# A nanobody interface on a Ceratobasidiaceae effector protein

The target is an effector protein from the fungal family Ceratobasidiaceae, possibly a single domain of it.

Target sequence: MVTSPFALITTALAATTLVTANHNVSFKNNCGQKISPLIKNTANGVTYRGGALSTGGSSSSSVPENWPSGIILGLRSGDAAPDCPGCTRLECDFSTAGYKNCNLSRVSGYSIPMGFSWTSGSCKGAACKSPTCPPSDAWVPGVDDGSSLRFCNVANVGLQVTFCP

Starting nanobody (VHH): EVQLVESGGGLVQPGGSLRLSCAASGFTVRKSVMSWVRQAPGKGLEWVSYITGPSGDTNYADSVKGRFTISRDNSKNTLYLQMNSLRAEDTASYYCARFDMASRRADVWGQGTLVTVSS

The site combines target strand residues, including E91, D93, N101, N103 and F151, with loops carrying S69, T96 to Y99, W139 and D144 to L149. Numbering is sequential along each chain, with no antibody scheme, and residues below belong to the binder unless marked as the target's.

All structures and binding effects here are computed, not measured. Each round mutates the reference, the best design so far, and is compared with it.

## Around target Y99 and the strands

Round 1, K31D/S35R/F99L, is predicted to be strongly damaging. In the reference, K31 grazes target D145, S35 hydrogen-bonds to target Y99, and F99 lies against target Y99, L149 and F151. The mutant cannot be placed reliably. Crowding by R35 or loss of the ring at 99 are possible causes.

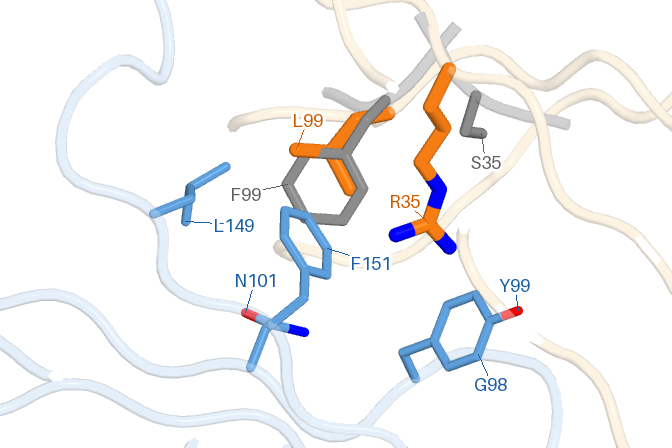
F99L and S35R near target Y99, L149 and F151, with old side chains gray, new ones orange and target residues blue. Here and below, any dashes link polar atoms that lie close in one sampled model; the text counts only contacts that most of the models share.

In round 2, P54R/F99Y/R104M is predicted to be tolerated, with essentially no change. In CDR3, M104 trades arginine's hydrogen bonds to target N101 and N103 for contact with target S69 and E91, and the S103 backbone bonds to target S69. Y99 loses target F151, while R54 in CDR2 meets target D145 more loosely than proline. Gains and losses may cancel, and the reference stays.

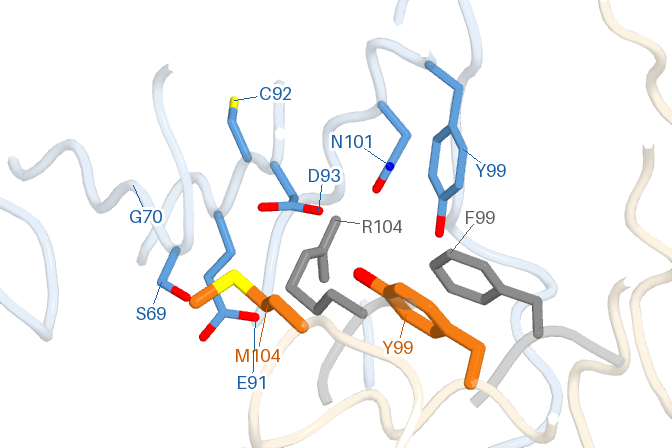
R104M and F99Y near target S69, E91, D93 and Y99.

For G53L/S55T/R104Y, round 3, the predicted effect is severely damaging. No dependable pose emerges. S55 only brushes target S147 in the reference, but G53 makes a backbone-to-backbone hydrogen bond with target D145, an approach that leucine could obstruct. Tyrosine also replaces the hydrogen-bonding arginine at 104.

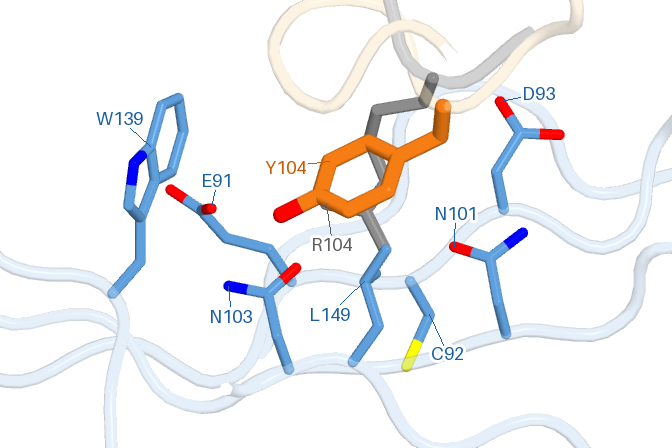
R104Y overlaid on the reference pose, near target E91, N101 and N103.

## CDR2, target F151 and the D145 loop

Round 4 brings Y50F/N59D, predicted to be tolerated but neutral. F50 rests against target F151 as tyrosine does, suggesting that the hydroxyl is dispensable, and position 59 remains peripheral. Neither mutation is kept.

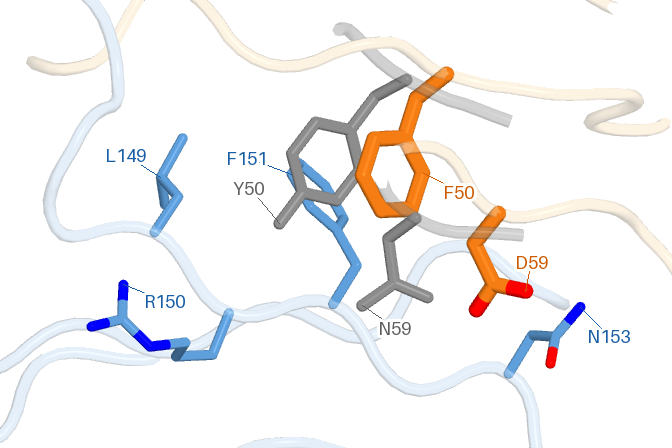
Y50F and N59D near target F151 and N153.

Y50W/G53Y/R104Y, in round 5, is predicted to be highly damaging. Large rings replace the residues meeting target F151, D145 and N103, and the complex becomes uncertain. As in round 3, positions 53 and 104 change together, so their effects cannot be separated.

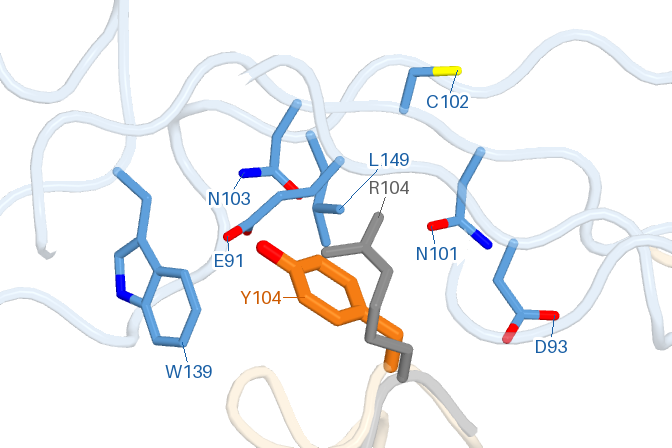
R104Y laid onto the reference pose, beside target D93, N101 and N103.

Round 6, T52L/P54D, is predicted to be advantageous. Where T52 only skims target G146, leucine reaches target S147, L149 and F151, plausibly covering nonpolar surface. D54 replaces proline's packing with a backbone hydrogen bond to target D145, although it brings like charges together. Both mutations enter the reference.

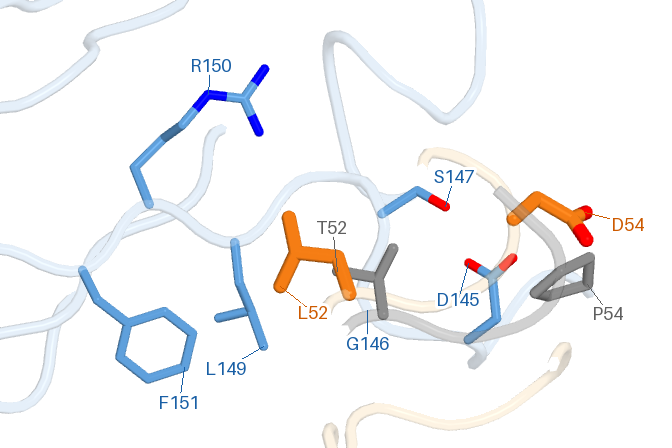
T52L and P54D near target D145, S147, L149 and F151.

In round 7, the prediction for Y50E/G53K is damaging. E50 keeps target F151 but loses target Y99. K53 forms a salt bridge with target D144, yet the pose shifts and the backbone bonds from 53 and 54 to target D145 disappear. The new charge pair seems insufficient compensation.

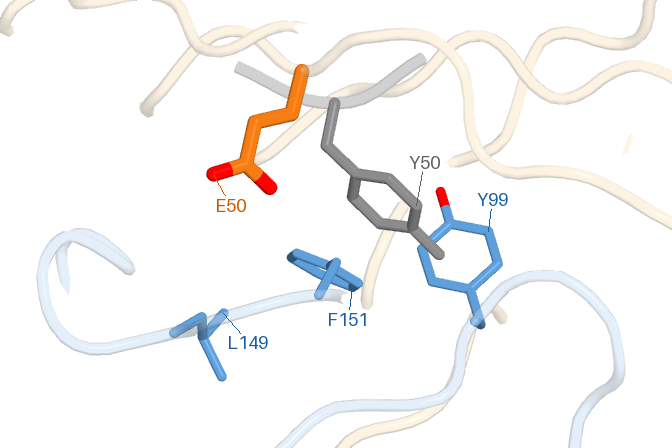
Y50E near target Y99, L149 and F151.

## CDR1 and its neighbouring loops

Round 8, V33H/R104H, is predicted to be strongly damaging. V33 sits against target D145 and G146, whereas H33 makes only glancing contacts. H104 retains a hydrogen bond to target N103 but loses the one to target N101, along with the reference's salt bridge to target E91. CDR2 loosens too, suggesting a disturbance across the interface.

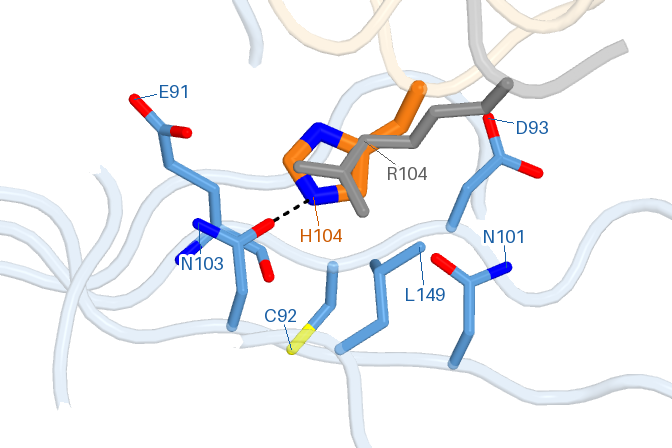
R104H near target E91, D93, N101 and N103.

K31R/Y50R/D54V is predicted to be damaging in round 9. Position 31 stays marginal, R50 loses target Y99, and V54 lacks the backbone bond to target D145. The R104 salt bridge also goes. Removing the like-charge pairing at 54 does not rescue this combination.

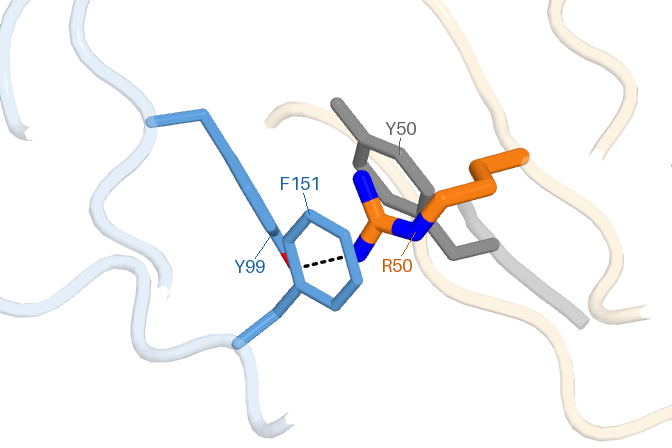
Y50R beside target Y99 and F151.

Round 10 introduces L52Y/D57K/F99H, predicted to be severely damaging. The mutant has no trustworthy placement. K57 turns a salt bridge with target K124 into a potential repulsion, while the residues touching target L149 become bulkier at 52 and more polar at 99. Any of these could contribute.

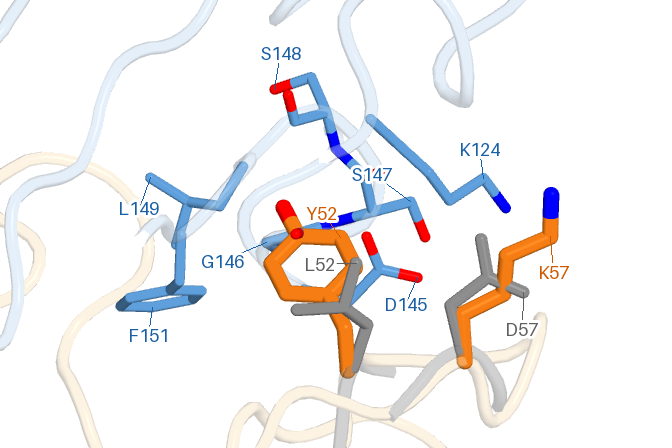
L52Y and D57K overlaid on the reference pose, near target K124, L149 and F151.

For round 11, S32D/Y50E/D54E, the predicted result is strongly damaging. D32 loses serine's faint contact with target D145, E54 loses the backbone bond to that residue, and E50 again gives up target Y99. Extra negative charge probably suits this acidic, partly aromatic surface poorly.

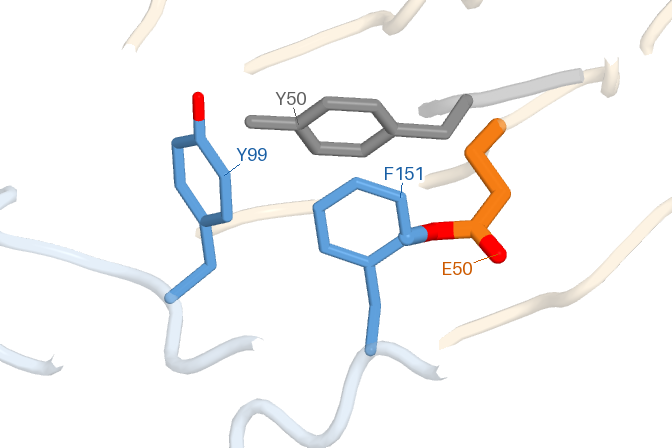
Y50E next to target Y99 and F151.

## CDR3 and the centre of the site

Round 12, F99Y/R104M/A106F, is predicted to be strongly advantageous. Y99 adds target D93 and Y99 to its contact with target L149. M104 exchanges arginine's polar bonds for packing along target S69, I71 and E91. F106 reaches target Y99, where alanine has no lasting contact, and framework W47 gains a backbone bond to target A97.

All three mutations are carried forward. The first two also appear in the neutral round 2, which makes F106 a tempting explanation, but CDR2 differs between those designs as well.

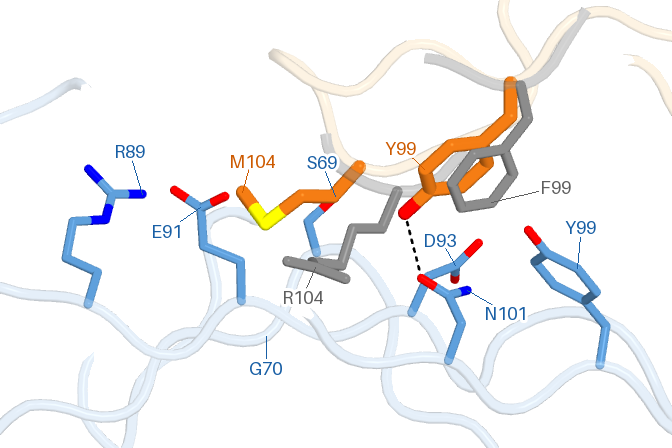
R104M and F99Y near target S69, E91, D93 and Y99, with the old binder laid onto the new pose.

In round 13, V33I/G53H/M101T is predicted to be highly damaging. No reliable pose remains. Threonine may be too short to match M101's reach across target N103, W139, D144 and L149, while larger residues at 33 and 53 could crowd target D145.

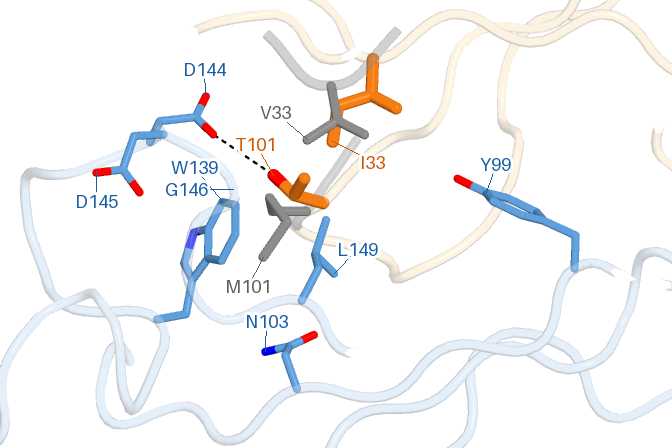
M101T and V33I near target W139, D144, D145 and L149.

D54A/Y99T, round 14, is predicted to be damaging. A54 touches target D145 without the charge repulsion. T99 hydrogen-bonds to target Y99 but gives up the ring's packing, and M104 moves off target S69 and I71. A small polar residue probably fills this central space less well.

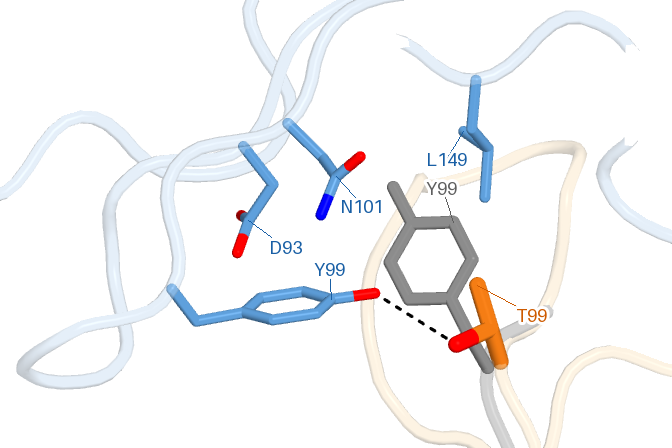
Y99T near target D93, Y99 and L149.

Round 15's G53K/Y99H/M104R is predicted to be severely damaging. K53 and R104 form salt bridges with target D144 and E91, but H99 keeps only target L149. The pose shifts, with the backbone bonds from G53 and W47 lost. As in round 7, pairing charges does not appear to offset the altered fit.

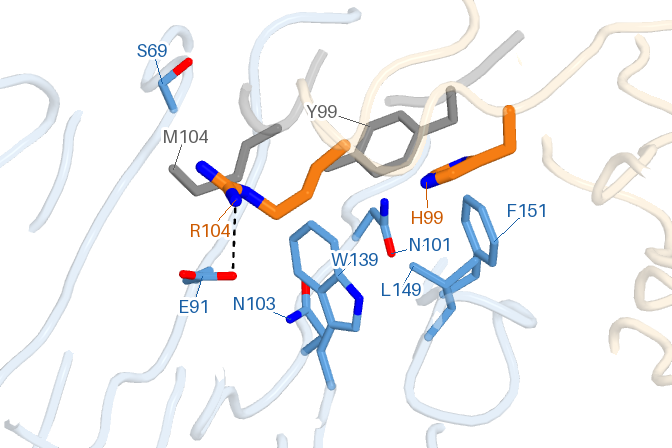
M104R and Y99H near target E91, N101 and L149.

## Position 35 and the surrounding aromatics

The prediction for round 16, S35F/M104F, is damaging. F35 lies against target Y99, which serine now only brushes, and target F151, but W47 and N59 lose target F151. F104 swaps target I71 for D93. The added rings seem to displace existing contacts.

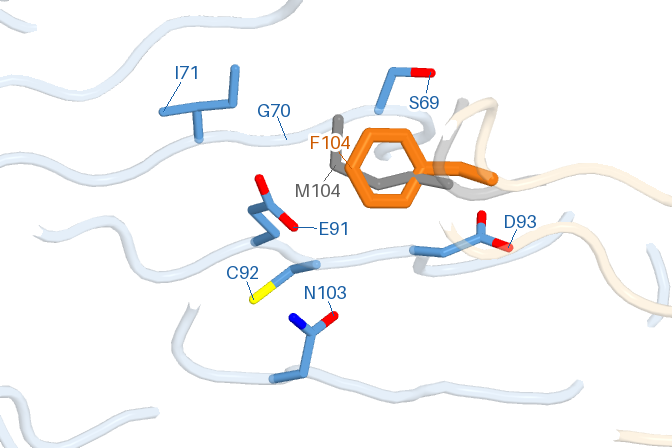
M104F near target S69, I71, E91 and D93.

Round 17, V33A/S35N, is predicted to be advantageous. A33 touches target D145 and L149 more lightly than valine, and N35 remains loose against target Y99, so local contacts do not explain the gain. Elsewhere, D54 regains its backbone bond to target D145, A102 meets target W139 and F106 reaches target T96, perhaps reflecting better seating. Both mutations join the reference.

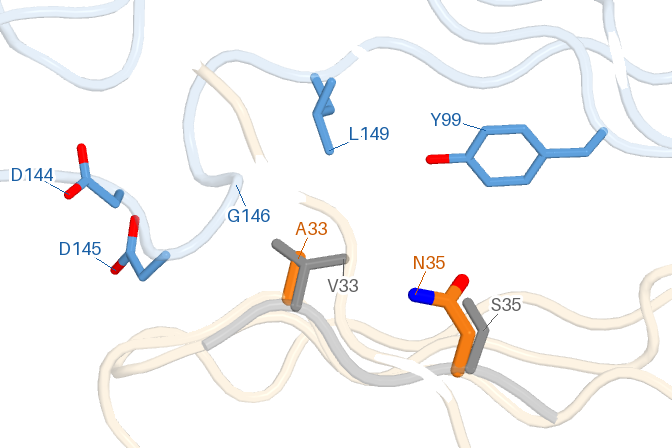
V33A and S35N near target Y99, D145 and L149.

In round 18, Y50M/L52F/Y99F is predicted to be damaging. M50 adds target Y99 and L149, and F52 adds target F151. However, F99 loses target D93, M101 loses target N103 and F106 loses target T96. Extra CDR2 packing may come at the expense of CDR3.

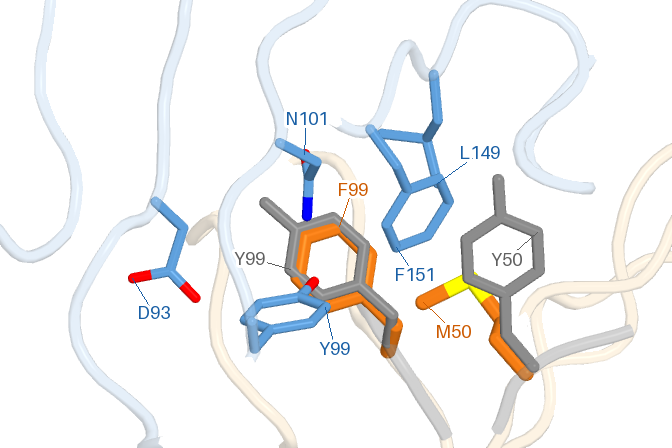
Y99F and Y50M near target D93, Y99, L149 and F151.

## The complete interface

The best design comes from round 17 and carries V33A/S35N/T52L/P54D/F99Y/R104M/A106F. It is predicted to bind far better than the start, with a confidently modelled interface.

Final sequence: EVQLVESGGGLVQPGGSLRLSCAASGFTVRKSAMNWVRQAPGKGLEWVSYILGDSGDTNYADSVKGRFTISRDNSKNTLYLQMNSLRAEDTASYYCARYDMASMRFDVWGQGTLVTVSS

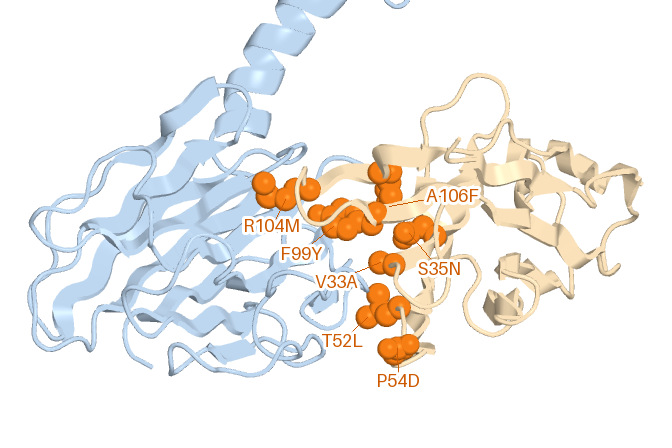
The final complex, with the target pale blue, the binder pale orange and side chains that differ from the start as orange spheres.

## What the target wants

The predictions favor aromatic and nonpolar coverage of target Y99, L149 and F151, supplied by W47, a tyrosine or phenylalanine at 50, Y99 and F106. Flexible methionines suit 101, beside target W139, and 104, along target S69, I71 and E91. Backbone hydrogen bonds secure the edges: W47 to target A97, G53 and D54 to target D145, and S103 to target S69. The preferred design also has leucine at 52 and compact residues at 33 and 35.

The predictions disfavor replacing G53, charging position 50, enlarging 33, putting bulk at 35, rings at 104, or smaller residues at 99. Salt bridges to target D144 or E91 do not make up for a shifted pose. Because every round combines mutations, these preferences describe recurring patterns rather than isolated effects.